User: The target is a type II toxin-antitoxin system RelE/ParE family toxin from Pedobacter, possibly a single domain of it: MPLTIVWTETAKETYIYVLDYLDEFWGKKHVNNFIKKTDKVFKLVASNPQMFHNIYENDSVRKGLLHKNCAFLYRISEENIELLAFWDTRQEPFL

The starting binder is a nanobody: QVQLQESGGGLVQAGGSLRLSCAASGRTFSIKAMGWFRQAPGKEREFVAAINWSDGSTYDADSVKGRFAISRDNAKNTVYLQMNSLKPEDTAVYYCAAISNSYLLLDTYFYEYWGQGTQVTVSS

This is the structural model for those sequences.
């Protein structure tokens, strides 16, 4: 039943960018806590792909929240949750 | 930019020991952690052990805890996996890998550089 989480290159790069920002301004303990929280959110999305709203009607792409200041995009497919990008919501959207 | 070369694999009887080595070359200054992963036939590649390059912290998978130990030699840019009390279920291709951050060193998806793999076969 749970879909498989798959990372695009853009998702990896933007996630690391968020982690670098957190490490610089809040320290490694905050980074580690953030990673744990995001892992929990990914598991929830894998089991409940539609828990966040569509960005566009009839589109498989959804915007989720990891933290009050961090959002992400993912695409639902037959077997996968494809992570597309992560960003700081105070700068959103940059795309 | 970073090349990894594994060695030390082979055939060993159950209960035996092997020591795997992985030499890193190229632009090694960018490495923040190195790890060992393994893939048995028909299974997905799984985490075995990792070492944080800056503080020397080590991490082991539960399935190998107490039996395997990762270590490093900074002078030679080399990591080792000491494998003791080997079991038939440890049979796999073992891969050395390197990552340029210290946050995601347990996650296969984020490792950037990989060796070719070395076969470890444990006979009963």
């Amino acid at each position: 039943m749970p879909l498989t989480i798959v990372w695009t290159e853009t998702a990896k790069e933007t996630y690391i960018y968020v982690l670098d920002y957190l490490d610089e301004f809040w320290g490694k303990k905050h980074v580690n806590n953030f990673i744990k929280k995001t892992d929990k959110v990914f598991k929830l999305v894998a089991s409940n792909p539609q828990m966040f709203h569509n960005i566009y009607e009839n589109d498989s792409v959804r915007k989720g929240l990891l933290h009050k200041n961090c959002a992400f995009l993912y695409r639902i497919s037959e077997e996968n949750i494809e992570l597309l990008a992560f960003w700081d919501t105070r700068q959103e959207p940059f795309l | 930019q970073v090349q990894l070369q594994e060695s030390g694999g082979g055939l060993v009887q159950a209960g035996g020991s092997l020591r795997l080595s992985c030499a890193a070359s190229g632009r090694t200054f960018s490495i923040k952690a190195m790890g060992w992963f393994r893939q048995a036939p028909g299974k997905e590649r799984e985490f075995v052990a990792a070492i944080n390059w800056s503080d020397g912290s080590t991490y082991d998978a539960d399935s190998v805890k107490g039996r395997f130990a990762i270590s490093r030699d900074n002078a030679k840019n080399t990591v080792y996996l000491q494998m003791n009390s080997l079991k038939p279920e440890d049979t796999a291709v073992y891969y050395c890998a390197a990552i340029s951050n210290s946050y995601l060193l347990l996650d296969t998806y984020f490792y950037e550089y990989w060796g070719q793999g070395t076969q470890v076969t444990v006979s009963s």

Where do they meet?

Advisor: The site spans a target strand around Trp7 and a helical surface where Tyr15, Ile16, Leu19, Val31 and Ile35 lie among charged residues. The binder starts out touching it with its CDR3 loop, whose Ser102 hydrogen-bonds to the target's Lys28. Numbering is sequential along each chain, not an antibody scheme. Every structure and binding outcome here is computed rather than measured.

User: The binder's Phe110 rests against the target's Trp7, Lys12, Tyr15 and Ile16. Does Phe110Tyr improve the fit?

Advisor: No, predicted binding worsens, and the mutant has no reliable placement. The added hydroxyl may be hard to accommodate in this largely nonpolar spot.

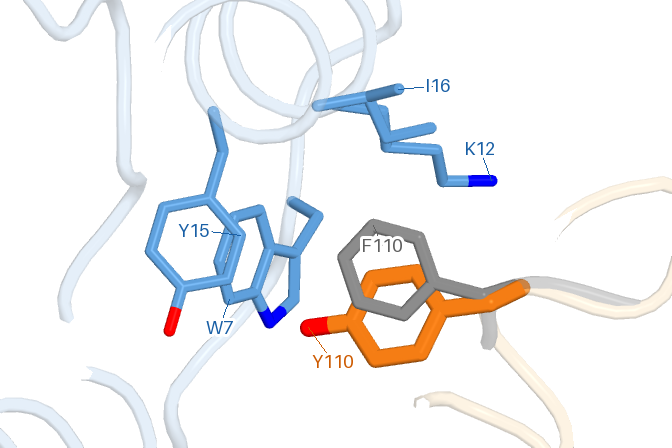
Phe110Tyr laid onto the earlier pose, with the old side chain gray, the new one orange, and the target's Trp7, Lys12, Tyr15 and Ile16 blue. Here and below, any dashes link polar atoms that lie close in one sampled model; a bond that most other predictions lack is treated as absent in the text.

User: Tyr103 in CDR3 touches the target's Leu19 and Val31 and hydrogen-bonds to its Asp20 and Asp23. How would Tyr103Met fare?

Advisor: It is expected to do worse than the starting design, with an uncertain pose. Methionine is hydrophobic but has no hydroxyl to offer the aspartates, which may explain the loss.

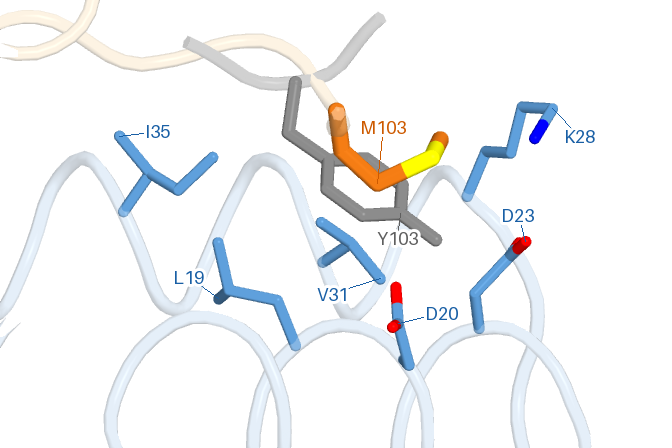
Tyr103Met near the target's Leu19, Asp20, Asp23 and Val31.

User: Claim: Phe110Met, replacing the ring beside the target's Trp7 and Tyr15, leaves predicted binding about equal. True or false?

Advisor: False; it is predicted to bind worse and finds no settled position. A flexible, unbranched chain may fill this space poorly.

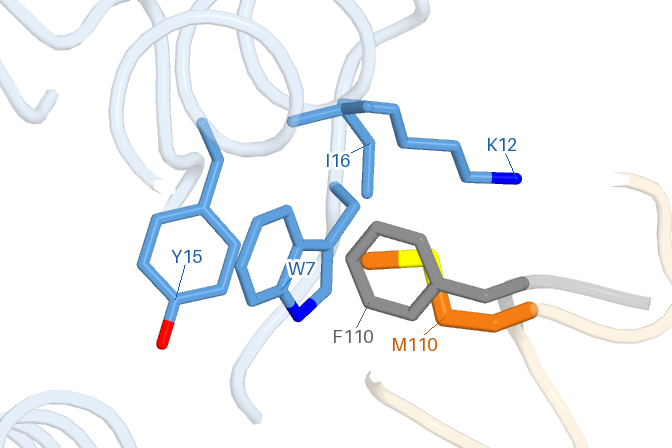
Phe110Met with the target's Trp7, Lys12, Tyr15 and Ile16.

User: Tyr109 in CDR3 lies against the target's Trp7 and makes a backbone hydrogen bond to its Lys12. Does Tyr109Leu help?

Advisor: Yes, predicted binding improves, making this the best design so far. Leucine keeps the backbone bond but makes less contact with Trp7, so the contacts don't explain the gain.

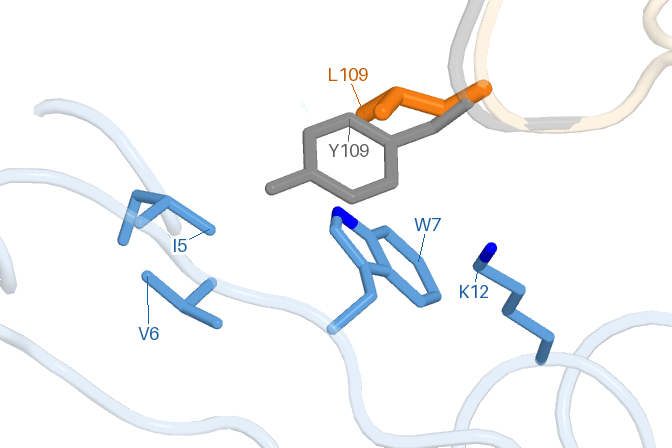
Tyr109Leu beside the target's Val6, Trp7 and Lys12.

User: In CDR3, Ile99 has no lasting contact, Asn101 grazes the target's Ile16, and Leu109 has that backbone bond. How would Ile99Gln, Asn101Leu and Leu109Tyr fare together?

Advisor: They are predicted to fare far worse than the best design so far, with no dependable pose. Leu109Tyr undoes a gain, but the other mutations might also disturb the loop, and their shares can't be separated.

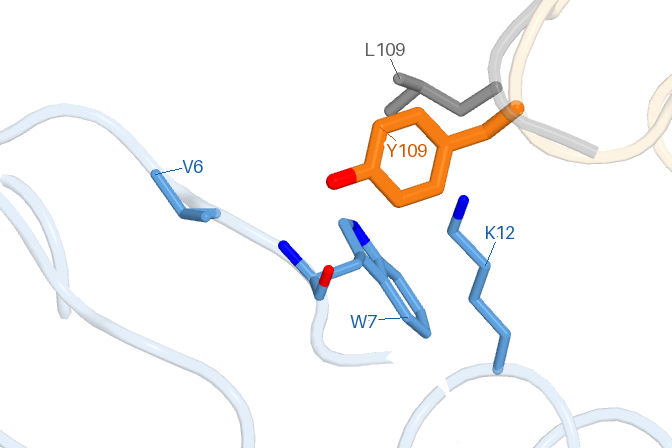
Leu109Tyr laid onto the earlier pose, near the target's Val6, Trp7 and Lys12.

User: The binder's Tyr103 still bonds to the target's Asp20 and Asp23. Claim: Tyr103Glu is predicted to bind about equally.

Advisor: False; the prediction is far worse, and the placement is unclear. Glutamate gives up the ring and brings negative charge toward the aspartates, which probably repel it.

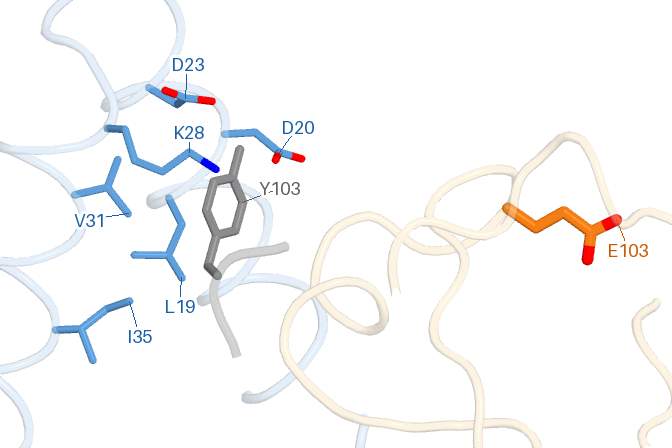
Tyr103Glu laid onto the earlier pose, near the target's Leu19, Asp20, Asp23 and Lys28.

User: Does Phe110Leu improve the fit where the ring meets the target's Trp7, Lys12, Tyr15 and Ile16?

Advisor: Yes, modelled binding improves, and this becomes the best design so far. Leucine keeps those contacts except Ile16, and the binder's Asp107 now reaches the target's Trp7. A compact, branched side chain may let the loop settle better than a ring or methionine does.

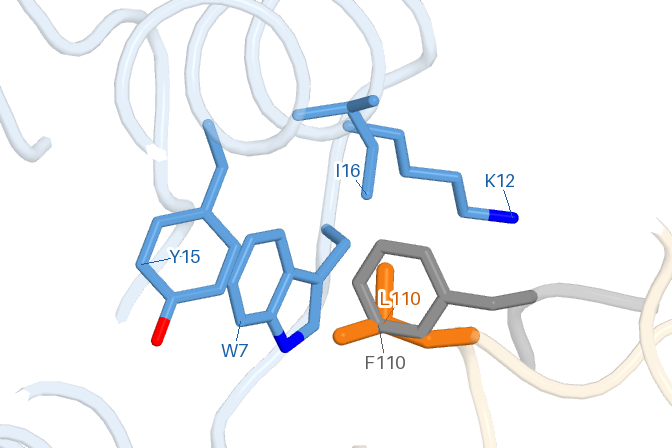
Phe110Leu among the target's Trp7, Lys12, Tyr15 and Ile16.

User: The binder's Asn101 only brushes the target's Ile16. What would Asn101Arg do?

Advisor: It is predicted to bind worse than the best design so far. Arginine forms a salt bridge with the target's Asp20, but the binder's Tyr103 loses packing against Ile16 and Asp20 while gaining Ile35, and Ser102 loses its bond to Lys28. The bridge seems to cost more in displaced neighbors than it returns.

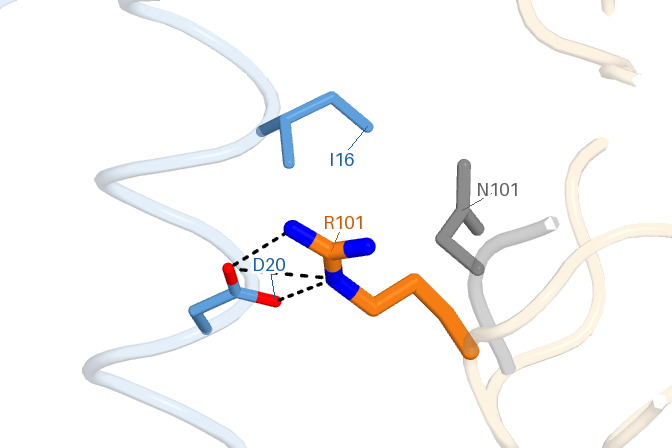
Asn101Arg with the target's Ile16 and Asp20.

User: Leu105 in CDR3 lightly touches the target's Tyr15, Ile16, Leu19 and Ile35. Claim: Leu105Gly makes little predicted difference.

Advisor: False; it is predicted to bind far worse, without a well-defined pose. Glycine removes hydrophobic cover and probably loosens the loop, so even a lightly touching residue can matter.

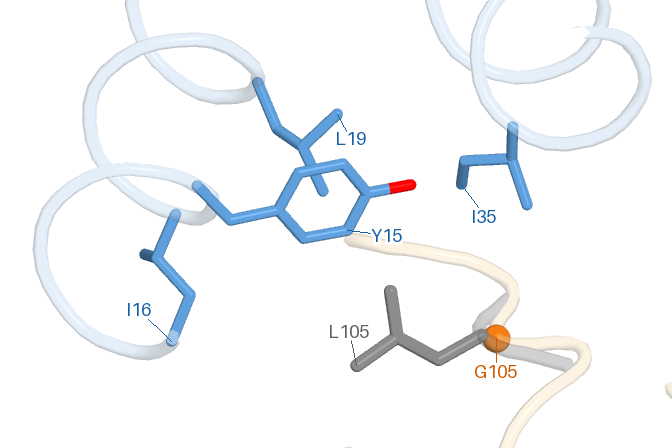
Leu105Gly near the target's Tyr15, Ile16, Leu19 and Ile35.

User: The binder's Ile31, in CDR1, and Thr108, in CDR3, make no consistent contact, while Leu109 now touches the target's Trp7 and bonds to Lys12. Do Ile31Val, Thr108Asp and Leu109Tyr together improve the fit?

Advisor: Yes, predicted binding improves greatly, and all three carry forward in the best design so far. Tyr109 keeps those contacts and adds the target's Val6, while the other two still have no lasting partner. Tyrosine may suit position 109 better with its new neighbors, but no single mutation can take the credit.

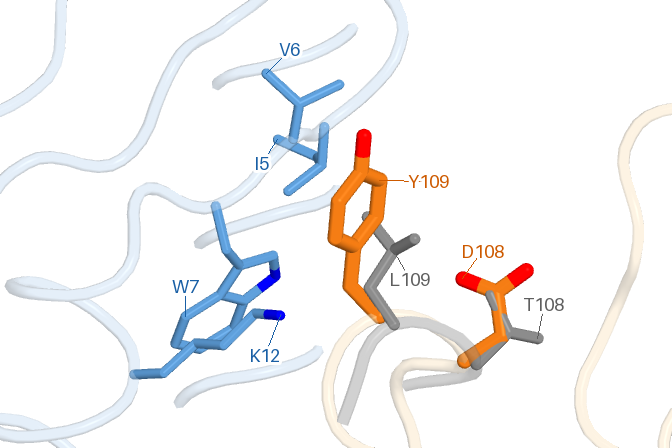
Leu109Tyr and Thr108Asp beside the target's Ile5, Val6, Trp7 and Lys12.

User: The binder's Leu110 sits against the target's Trp7, Lys12 and Tyr15. How would Leu110Phe fare?

Advisor: It is expected to do far worse, and the mutant can't be placed with confidence. Leucine beats phenylalanine in this setting too, suggesting that the ring is too bulky.

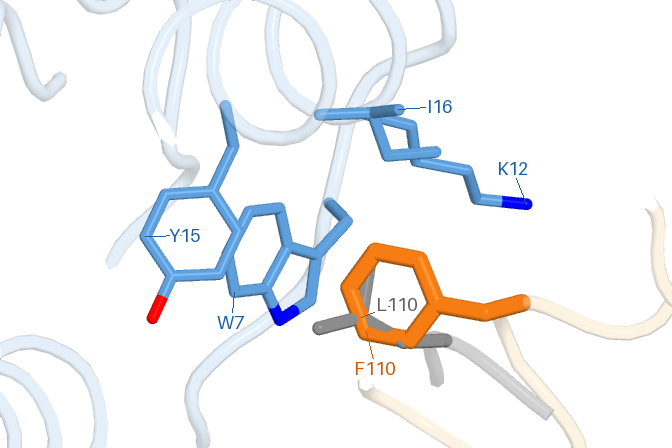
Leu110Phe with the target's Trp7, Lys12, Tyr15 and Ile16.

User: The binder's Asn101 skims the target's Ile16, Asp107 hydrogen-bonds to Trp7, and Tyr109 contacts Val6, Trp7 and Lys12. Claim: Asn101Arg, Asp107Glu and Tyr109Phe together leave predicted binding about equal.

Advisor: False; the prediction is far worse. Arg101 pairs with the target's Asp20, and new salt bridges reach its Lys28 and Lys43. But Glu107 lacks the hydrogen bond to Trp7, Phe109 loses Val6 and the backbone bond, and Ser102 and Tyr103 each give up a hydrogen bond. The new charge pairs apparently can't replace these.

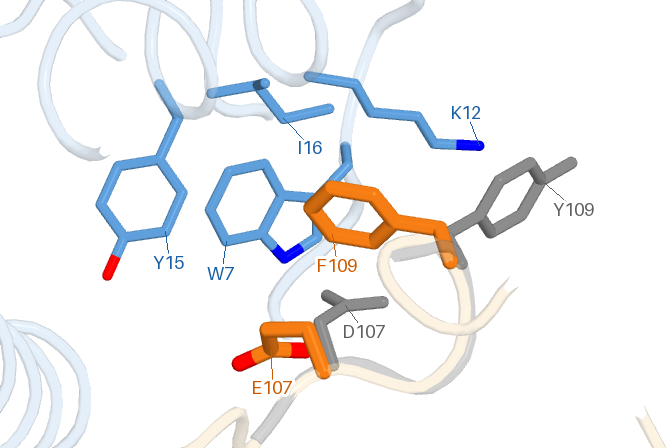
Tyr109Phe and Asp107Glu near the target's Trp7, Lys12, Tyr15 and Ile16, with the old binder laid onto the new pose.

User: Leu106 in CDR3 lies against the target's Ile35 and Asp39. Does Leu106Lys improve the fit when combined with Asn101Arg near the target's Ile16 and Tyr109Phe at its strand?

Advisor: No, computed binding worsens sharply. Lys106 bridges to the target's Asp39 and Arg101 to Asp20, but the pose shifts. The contact with Ile35 at position 106 disappears, as do the bond from Ser102 to Lys28 and the backbone bond at 109. Again, salt bridges seem a poor trade for the existing fit.

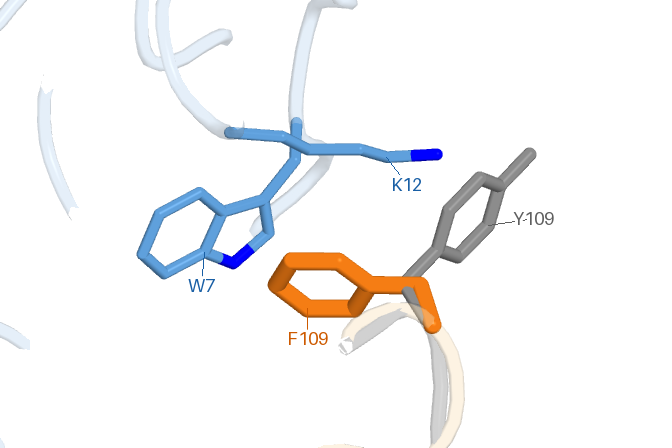
Tyr109Phe beside the target's Trp7 and Lys12, with the old binder laid onto the new pose.

User: How would Leu106Lys fare alone, replacing the leucine on the target's Ile35 and Asp39?

Advisor: It is predicted to fare far worse, with no trustworthy pose. Hydrophobic contact with Ile35 probably matters more here than a charge facing Asp39.

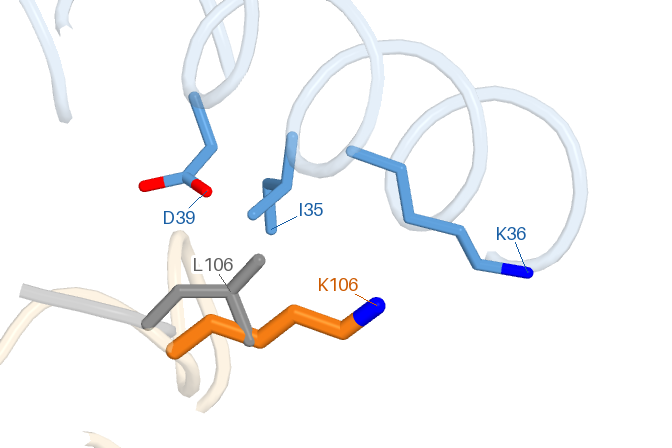
Leu106Lys laid onto the earlier pose, near the target's Ile35, Lys36 and Asp39.

User: Asn52 in CDR2 makes slight contact with the target's Lys28. Claim: Asn52Asp is predicted to bind about as well as the best design so far.

Advisor: True, the predictions are about equal, and the mutation isn't kept. Aspartate forms a salt bridge with Lys28, while the binder's Tyr103 loses contact with the target's Ile16. The two may cancel, or the bridge may add little in water.

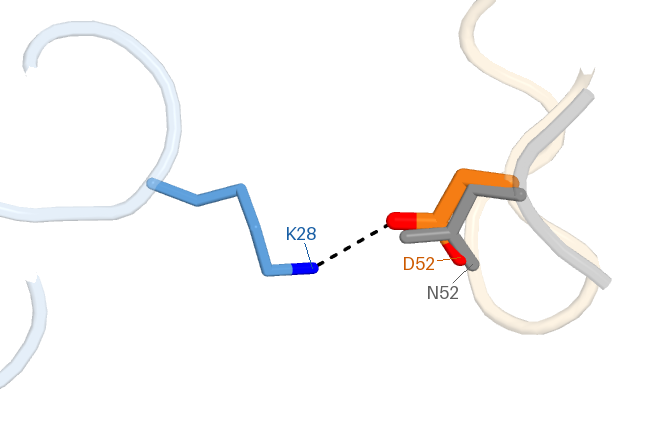
Asn52Asp with the target's Lys28.

User: The binder's Asp108 has no regular partner on the target. Does Asp108Val improve the fit?

Advisor: No, predicted binding falls steeply and the pose becomes uncertain. Direct contacts don't explain it. Aspartate may support a loop shape that valine, branched near the backbone like the original threonine, disfavors.

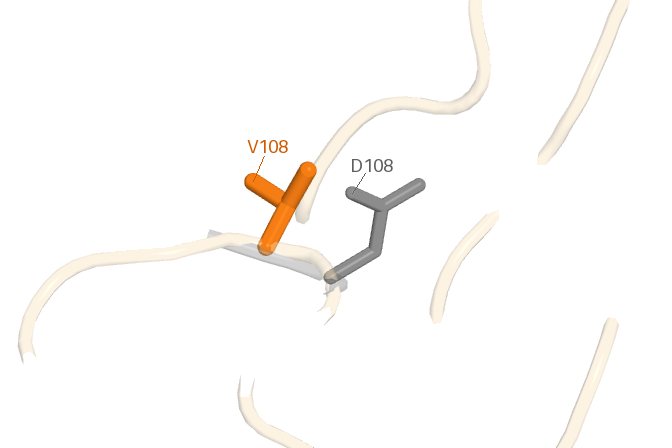
Asp108Val laid onto the earlier pose, with no target residue close enough to draw.

User: Tyr59 in CDR2 touches the target's Lys36, Ser102 bonds to Lys28, and Tyr103 nestles among Ile16, Leu19, Asp20 and their neighbors. How would Tyr59Trp, Ser102Asp and Tyr103Gln fare together?

Advisor: They are expected to do far worse, with no convincing placement. Losing the ring at 103 is a plausible cause, given the methionine and glutamate mutants, though the other mutations may contribute.

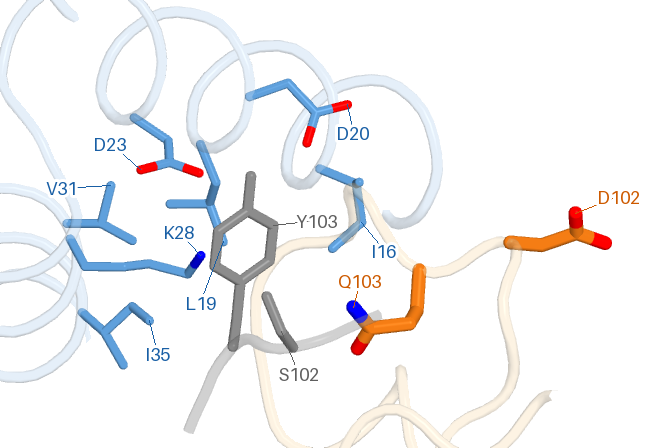
Tyr103Gln and Ser102Asp laid onto the earlier pose, near the target's Leu19, Asp20, Asp23 and Lys28.

User: The binder's Leu105 now rests on the target's Ile35, Asp107 bonds to Trp7, and Tyr109 contacts Val6, Trp7 and Lys12. Claim: Leu105Gly, Asp107Glu and Tyr109Phe together leave predicted binding about equal.

Advisor: False; the mutant is predicted to bind worse, in a shifted pose. Gly105 loses Ile35, Glu107 touches Trp7 without a hydrogen bond, and Phe109 trades Val6 and its backbone bond for Tyr15 and Ile16. Ser102 also lets go of Lys28. New polar contacts with the target's Lys28, Asp39 and Lys43 seem insufficient to compensate.

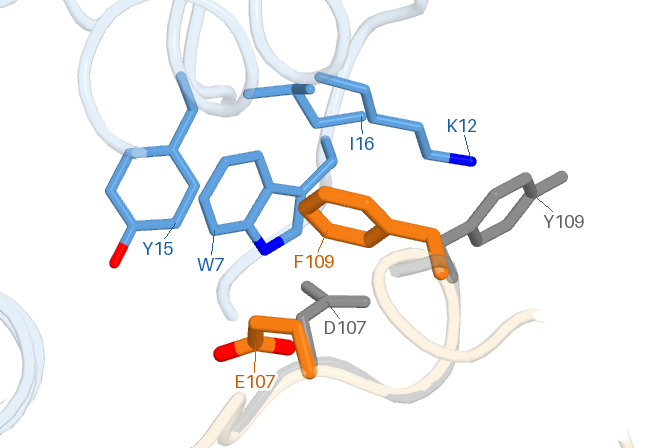
Tyr109Phe and Asp107Glu near the target's Trp7, Lys12, Tyr15 and Ile16, with the old binder laid onto the new pose.

User: Which design comes out best overall?

Advisor: The one with Ile31Val, Thr108Asp and Phe110Leu, and position 109 back to tyrosine. It is predicted to bind far better than the start, with a confidently modelled interface.

Its sequence is: QVQLQESGGGLVQAGGSLRLSCAASGRTFSVKAMGWFRQAPGKEREFVAAINWSDGSTYDADSVKGRFAISRDNAKNTVYLQMNSLKPEDTAVYYCAAISNSYLLLDDYLYEYWGQGTQVTVSS

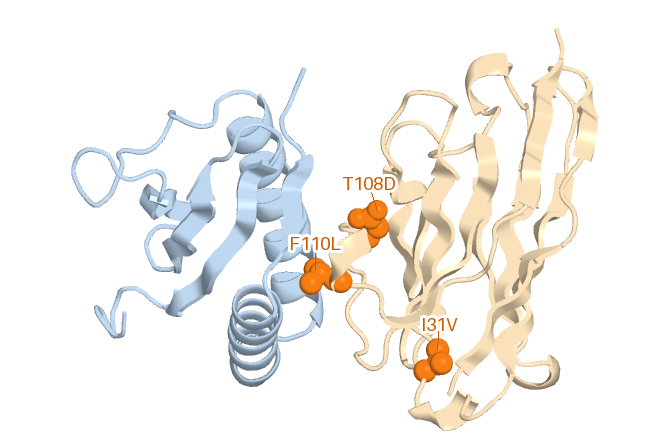
The final complex, with the target pale blue, the binder pale orange, and side chains that differ from the start as orange spheres.

User: What does this target want from a binder?

Advisor: The predictions favor a CDR3 that spans the strand and helices. On the helical side, they favor tyrosine at 103, for both packing and hydrogen bonding to the target's Asp20, and leucines at 105 and 106 against its Ile35. Ser102 bonds to the target's Lys28, though its role is never tested alone.

Near the target's Trp7, they favor compact leucine at 110, with Asp107 hydrogen-bonding to Trp7 and position 109 keeping its backbone bond to Lys12. The best design has tyrosine at 109, although leucine does better in the starting context. Aspartate is preferred over valine at 108 despite lacking a steady contact. Outside CDR3, Tyr59 touches the target's Lys36 and the framework's Glu44 bonds to its Thr4.

The predictions disfavor rings or methionine at 110, losing the tyrosine at 103, glycine at 105, lysine at 106 and arginine at 101. No mutant that adds a salt bridge improves predicted binding, so they favor preserving the loop's packing and hydrogen bonds over adding charge pairs.